Biochemist: A methionine sits among acidic residues on one helix of our target, the response regulator receiver protein from Ktedonobacter racemifer. How does the 89-residue minibinder meet it?

Target: MPEFLYWNKESTYSGIKTVLIVEDDPDIGEMLVEILLAETPYQVKLIQDASTAREIVRTLTPQLVILDYLLPHMDGVACLDALRARKGLERVPAIIMSANLPKRVRERTDVLLVEKPFDLYQFVALVMQVLETE

Starting binder: DDDDEEEEKIIKLLEEFIELMEEFKFFIRKGGGDDTEEAEKLFKELIKLFIKLLKKFRRYRRKNDDDEEVKELYKEVIKLFPELFFIFF

Predicted starting complex, target first:
């Protein structure tokens, strides 16, 4: 019973949704985690770089990926494209956060864009809108 | 009782957050935004206090999910943080 109560068979259950946040600033990242945990029923995983993101998706299938555009060693769009190369994540919804979006990113139609500064309540509403599509 | 003590701690932390927020606004209004290191330091302090508030609200609400006054206070606190982003950026 104890072991079984802690285990949510997420891969065989389509009930609990997981949000992956890629944000290298630990304070901003923790803030985003706390607001999502407070306002939504989702599971949230915070990671700080693209290489860790590529590793974690080998065993975690997020239903939404939220990325800061400025990441160590590569931009958030490049990171997203790498994640989407993985089978099962080809069409994963994505939010890119940035203070200054390059023209090539603003012109993409396969991501949602959030310009900094943003309202945290509106951010939560956007996340819920993406994950509660019907 | 213990619930009243925890609510009082939340209010006290919120007062600290508001005071630091007013200090930040004053600093920026006086041209302190040109000193990006000090402005960033104050902003990070505000973020850390805000995170503490969020954690306390989440823990309190889990034990007291029927407390509508605390729920409304939480909603107002959430609105305060974006205002700082608009001031700083």
């Amino acid at each position: 019973m104890p072991e079984f109560l802690y285990w949510n068979k997420e891969s065989t259950y389509s009930g609990i949704k997981t949000v992956l946040i890629v944000e290298d600033d630990p304070d901003i990242g923790e803030m985003l985690v706390e607001i999502l945990l407070a306002e939504t029923p989702y599971q949230v995983k915070l990671i700080q770089d693209a290489s860790t993101a590529r590793e974690i998706v080998r065993t975690l299938t997020p239903q939404l990926v939220i990325l800061d555009y400025l990441l160590p060693h590569m931009d958030g769009v490049a990171c997203l494209d790498a994640l989407r190369a993985r089978k099962g994540l080809e069409r994963v919804p994505a939010i890119i956060m940035s203070a200054n979006l390059p023209k090539r990113v603003r012109e993409r139609t396969d991501v949602l864009l959030v310009e900094k500064p943003f309202d945290l309540y509106q951010f939560v509403a956007l996340v819920m809108q993406v994950l509660e599509t019907e | 009782d213990d619930d009243d003590e925890e609510e009082e701690k939340i209010i006290k932390l919120l007062e600290e957050f508001i005071e630091l927020m007013e200090e930040f606004k004053f600093f920026i209004r006086k041209g302190g935004g040109d000193d990006t290191e000090e402005a960033e330091k104050l902003f990070k302090e505000l973020i850390k206090l805000f995170i503490k508030l969020l954690k306390k609200f989440r823990r309190y609400r889990r034990k007291n999910d029927d407390d509508e006054e605390v729920k409304e206070l939480y909603k107002e606190v959430i609105k305060l943080f974006p205002e700082l982003f608009f001031i700083f950026f």

Structural biologist: That is target M31, touched by binder F50, I51 and F81. The binder's second helix runs along target D27, E30 and E34, while its third reaches target P117 to Y121. All structures and binding effects here are computed estimates that experiments would have to confirm. Each round starts from the best design so far, the incumbent.

Biochemist: Summarise what K55→R + R58→S + Y74→G does to binding.

Structural biologist: Predicted binding is reduced, so the starting design stays. R55 adds a salt bridge to target E34, but S58 gives up its own, and G74 loses the hydrogen bond to target E39. The binder shifts, taking its F50 off target M31 and L120.

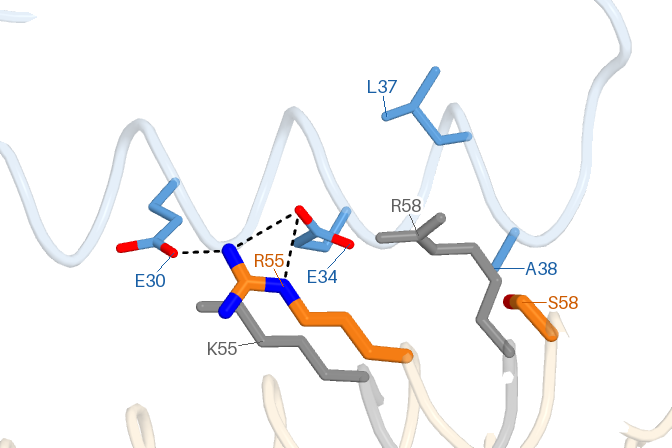
K55→R + R58→S beside target E30, E34, L37 and A38, with old side chains gray, new ones orange and target residues blue. Only one of the repeated predictions is pictured each time, with dashes for its possible hydrogen bonds; a bond that most other predictions lack is treated as absent in the text.

Biochemist: Would you expect F89→Q to help?

Structural biologist: No, predicted engagement seems unaffected, and it is not kept. Either side chain at the binder's tail rests against target P117, so the ring appears dispensable.

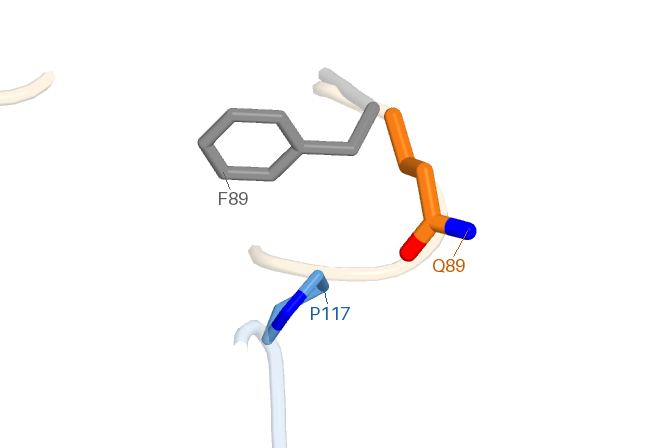
F89→Q near target P117, with the old binder laid onto the new pose.

Biochemist: Is L54→M + I78→A + F81→H likely to be harmful?

Structural biologist: Yes, it is predicted to be, and the incumbent stands. M54 still meets target E34, but the small A78 loses target I35 and Y121. H81 takes these up, leaving target M31 and L120. In the shifted pose, binder P82 and F85 also lose target D119 and P117.

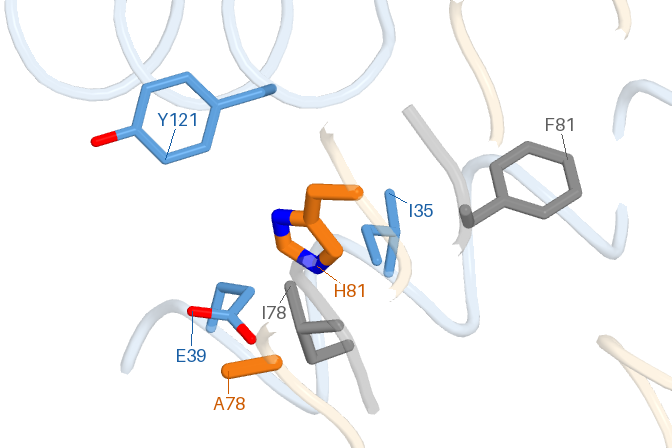
F81→H + I78→A near target I35, E39 and Y121, with the old binder laid onto the new pose.

Biochemist: What is the consequence of I51→V + P82→M + F85→M?

Structural biologist: Greatly enhanced binding is predicted, and this becomes the incumbent. V51 keeps target E30 and M31 but lets go of D27, while M85 only grazes target P117 and F118. M82 reaches target L120 as well as D119. Replacing proline may both steady the third helix and add hydrophobic contact, though no replacement is isolated here.

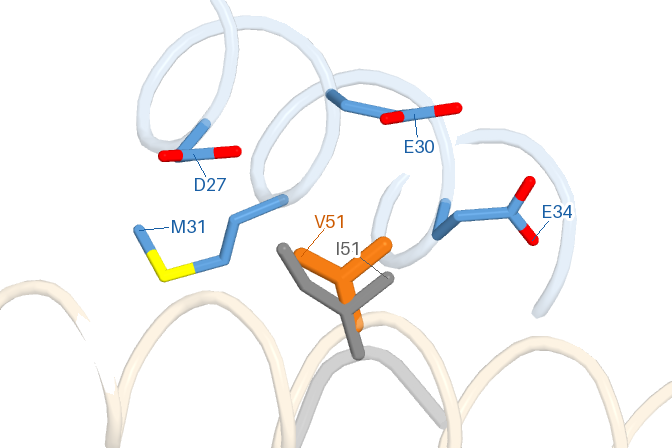
I51→V beside target D27, E30, M31 and E34.

Biochemist: Should F50→M + F81→V + M82→K help the binder engage?

Structural biologist: No, it is expected to hinder engagement severely, and is discarded. M50 retains target M31 but loses L120, V81 moves from target M31 to I35, and K82 leaves target D119 and L120 for Y121. The binder shifts, plausibly because its hydrophobic fit is disrupted.

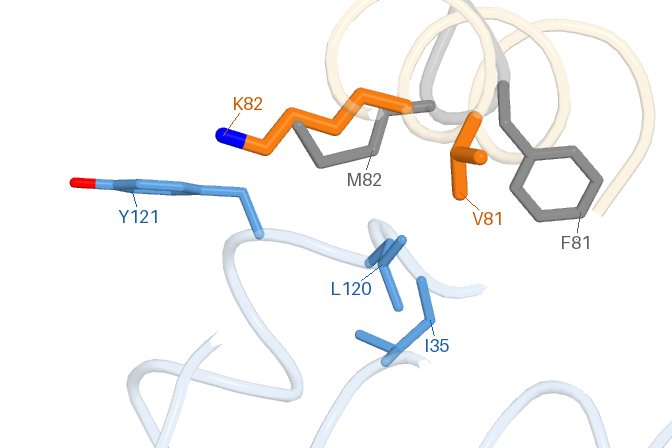
M82→K + F81→V near target I35, L120 and Y121, with the old binder laid onto the new pose.

Biochemist: Is K44→H + K55→V + R58→Y likely to hurt?

Structural biologist: Yes, badly, by the prediction, so the incumbent stays. The old side chains form salt bridges with target D25, E30 and E34 respectively. The variant cannot be placed reliably, so lost charge pairing is only an inference.

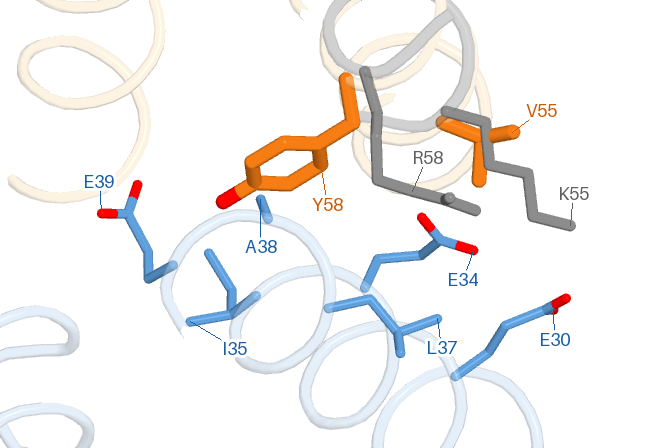
R58→Y + K55→V near target E30, E34 and L37, with the variant laid onto the earlier design's pose.

Biochemist: Summarise the effect of K44→P + L54→Y + F81→H.

Structural biologist: Modelled binding is greatly reduced, and nothing carries forward. In the incumbent, K44 pairs with target D25, L54 lies against target E34 and I35, and F81 meets target M31. There is no trustworthy new pose, though proline in a helix and a bulkier residue at 54 could both be disruptive.

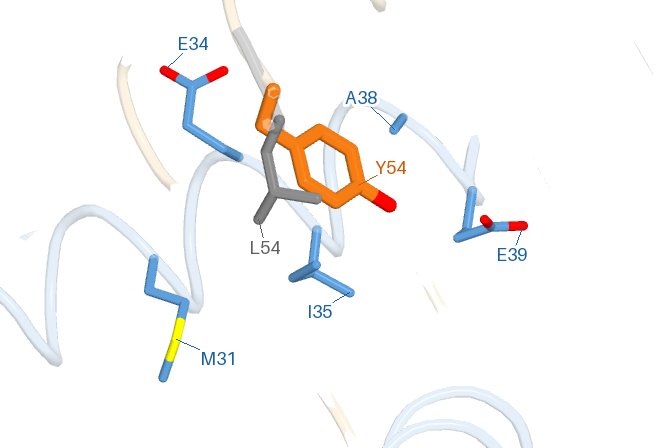
L54→Y beside target M31, E34, I35, A38 and E39.

Biochemist: Would E15→K + K48→R + L54→M help?

Structural biologist: No, computed engagement is about the same, and the incumbent remains. Binder position 15 makes no lasting contact either way. R48 gains a salt bridge to target D27, while M54 loses target I35. The pose shifts and binder Y74 loses its hydrogen bond to target E39, so gains and losses may cancel.

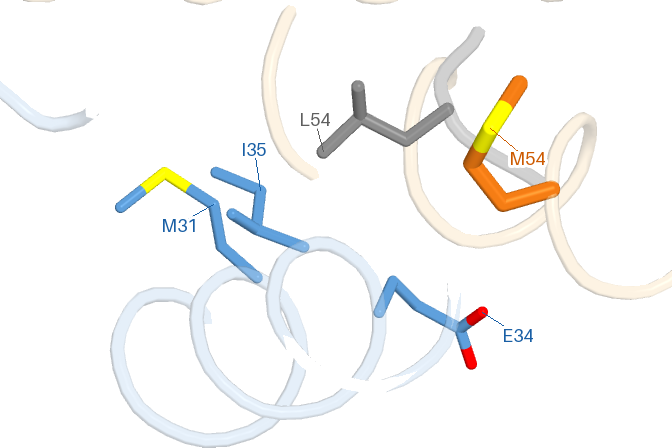
L54→M beside target M31, E34 and I35.

Biochemist: Is F50→M alone likely to be harmful?

Structural biologist: Yes, the predicted harm is large, so F50 stays. Its ring lies against target M31 and L120, whereas methionine holds no stable contact. Binder F81 picks up target L120 without rescuing it. A broad, rigid ring seems to fill this spot better than a flexible chain.

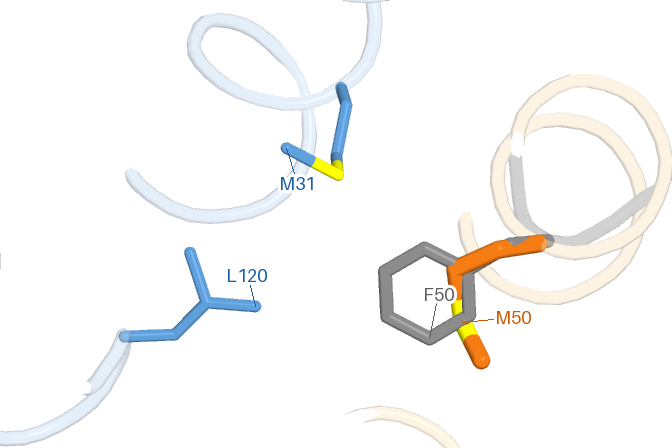
F50→M beside target M31 and L120.

Biochemist: What does R58→I + M85→H + F89→Y do to binding?

Structural biologist: Predicted binding falls steeply, and the set is dropped. I58 touches target A38 in place of the E34 salt bridge and L37 contact. H85 loses its light touch on target P117 and F118, and Y89 leaves target P117 to graze K116.

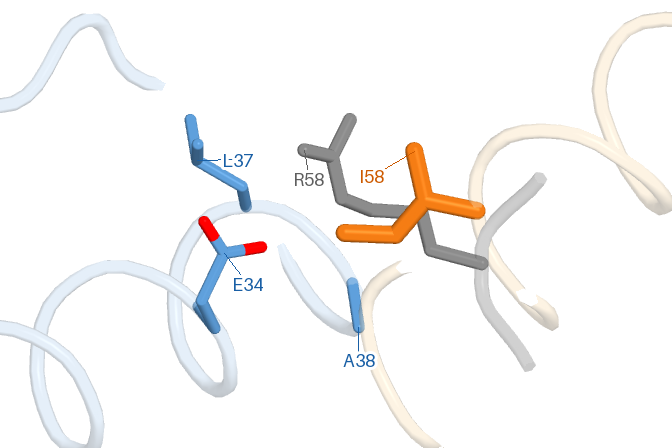
R58→I beside target E34, L37 and A38.

Biochemist: Would you expect V51→N + R58→M + M82→L to help?

Structural biologist: No, it is predicted to hinder engagement greatly, so the incumbent holds. It replaces side chains that meet target E30 and M31, E34 and L37, and D119 and L120. Methionine cannot keep the salt bridge at binder position 58, but without a dependable pose the new contacts are unknown.

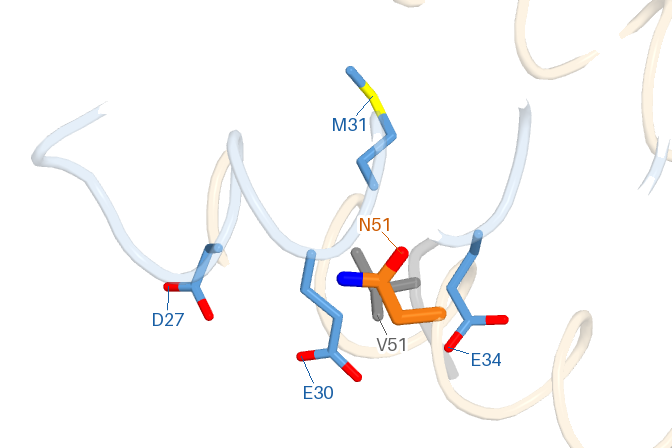
V51→N beside target D27, E30, M31 and E34.

Biochemist: Is F50→M + V51→L + F89→Y likely to hurt?

Structural biologist: Yes, a large loss is expected, and it is set aside. L51 keeps target E30 and M31, and Y89 trades target P117 for I28, K116 and F118. M50 again falls out of contact, which could suffice to explain the result, given its effect alone.

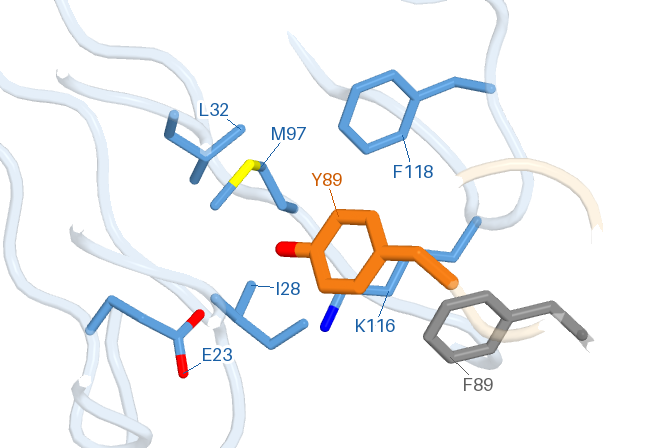
F89→Y near target I28, K116 and F118, with the old binder laid onto the new pose.

Biochemist: Summarise the consequence of R58→Q.

Structural biologist: Computed binding is greatly reduced, so R58 stays. Glutamine touches target A38 but loses the E34 salt bridge and the L37 contact. Arginine's charge and reach probably both matter, consistent with every round that replaces it.

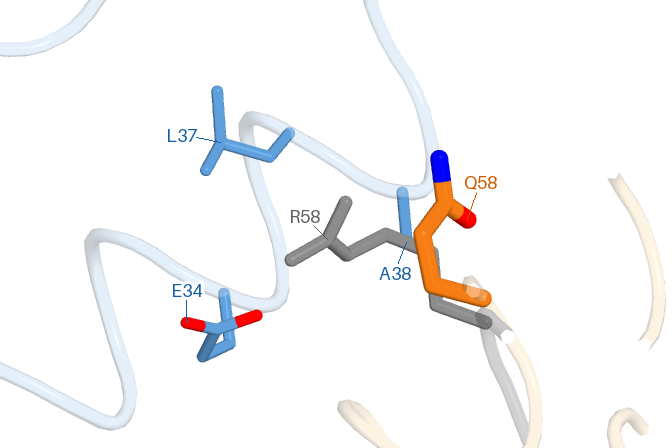
R58→Q beside target E34, L37 and A38.

Biochemist: Should V51→N help on its own?

Structural biologist: No, modelled engagement seems unaffected, and V51 remains. Asparagine keeps contact with target E30 and M31 and adds hydrogen bonds to the backbone of D27 and M31, perhaps just repaying the cost of burying an amide. That points to its companions as the trouble in the earlier round.

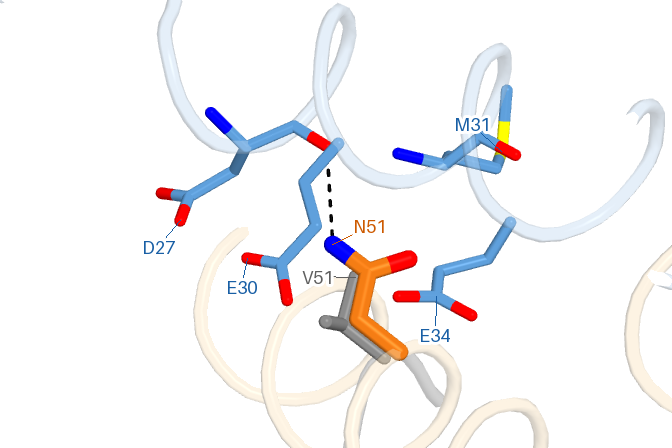
V51→N with target D27, E30, M31 and E34.

Biochemist: Is I78→M likely to be harmful?

Structural biologist: No, it is predicted to be beneficial, and becomes the incumbent. This third-helix side chain moves from target Y121 to F4. Binder R61 gains target W7 and A38, while binder F50 exchanges target L120 for I35. The longer, unbranched chain may help the binder reach the target's N-terminal aromatics.

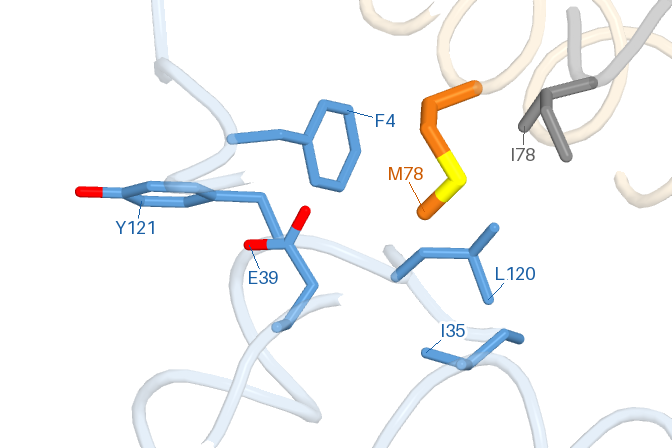
I78→M beside target F4, I35, E39, L120 and Y121.

Biochemist: What follows from K48→R + F81→M + F89→Q?

Structural biologist: Enhanced binding is predicted, and all three carry forward. R48 adds a salt bridge to target D27. M81 only brushes target M31, which binder I47 now meets, and Q89 keeps target P117 but loses K116. The bridge is a tempting explanation, but it also appears in an earlier, neutral combination.

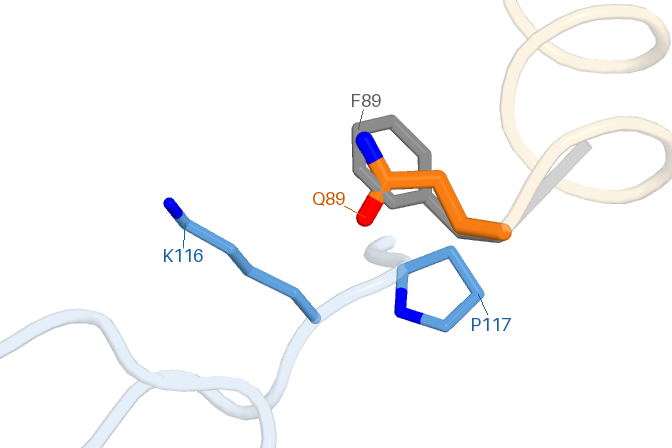
F89→Q beside target K116 and P117.

Biochemist: Would you expect K71→F to help?

Structural biologist: No, predicted engagement is about the same, so K71 stays. The lysine has no settled contact, while phenylalanine reaches target Y6. Possibly offsetting that, binder R61 loses its hydrogen bond to the target A38 backbone, and binder Y74 its packing against target E39.

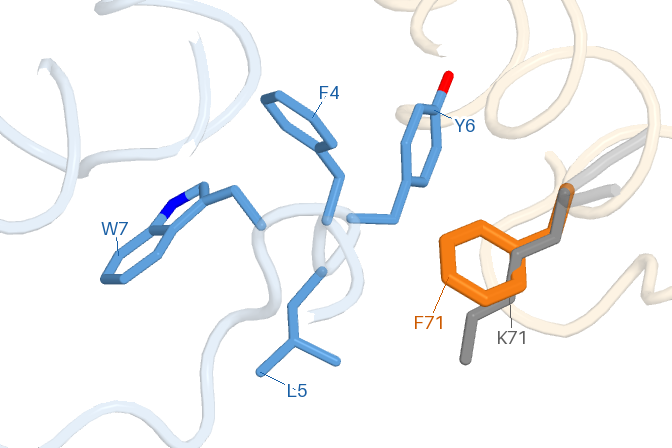
K71→F beside target F4, L5, Y6 and W7.

Biochemist: Which design comes out best overall?

Structural biologist: The one carrying K48→R + I51→V + I78→M + F81→M + P82→M + F85→M + F89→Q. Its predicted binding is far better than the starting design's, and its interface is confidently modelled.

Final binder: DDDDEEEEKIIKLLEEFIELMEEFKFFIRKGGGDDTEEAEKLFKELIRLFVKLLKKFRRYRRKNDDDEEVKELYKEVMKLMMELMFIFQ

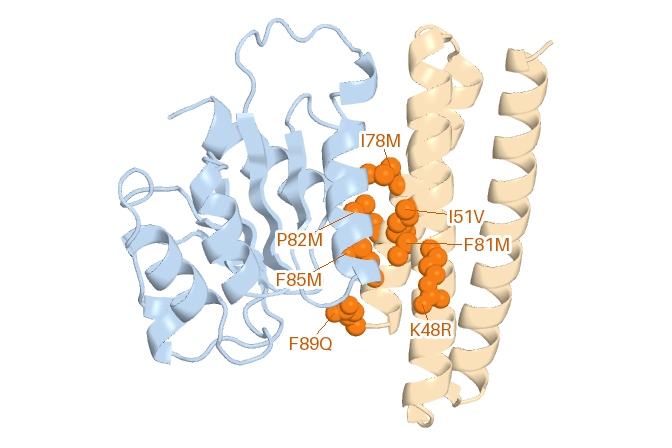
The final complex, with the target pale blue, the binder pale orange and side chains that differ from the start as orange spheres.

Biochemist: So what does this target want from a binder?

Structural biologist: The predictions favor a hydrophobic centre edged with positive charge. The clearest preferences are phenylalanine at binder position 50, against target M31, and arginine at 58, paired with target E34. Basic side chains at binder 44, 48 and 55 match target D25, D27 and E30, though none is tested alone.

On the binder's third helix, they favor methionine at 78, reaching target F4 and I35. Methionines at 82 and 85 cover the region around target L120, but are supported only in combination. Binder position 51 accepts valine or asparagine, and 89 phenylalanine or glutamine.

They argue against methionine at binder 50 and any of the uncharged residues tried at 58, and, less directly, against alanine at 78 or histidine at 81. An added contact need not improve predicted binding, especially when others are lost along the way.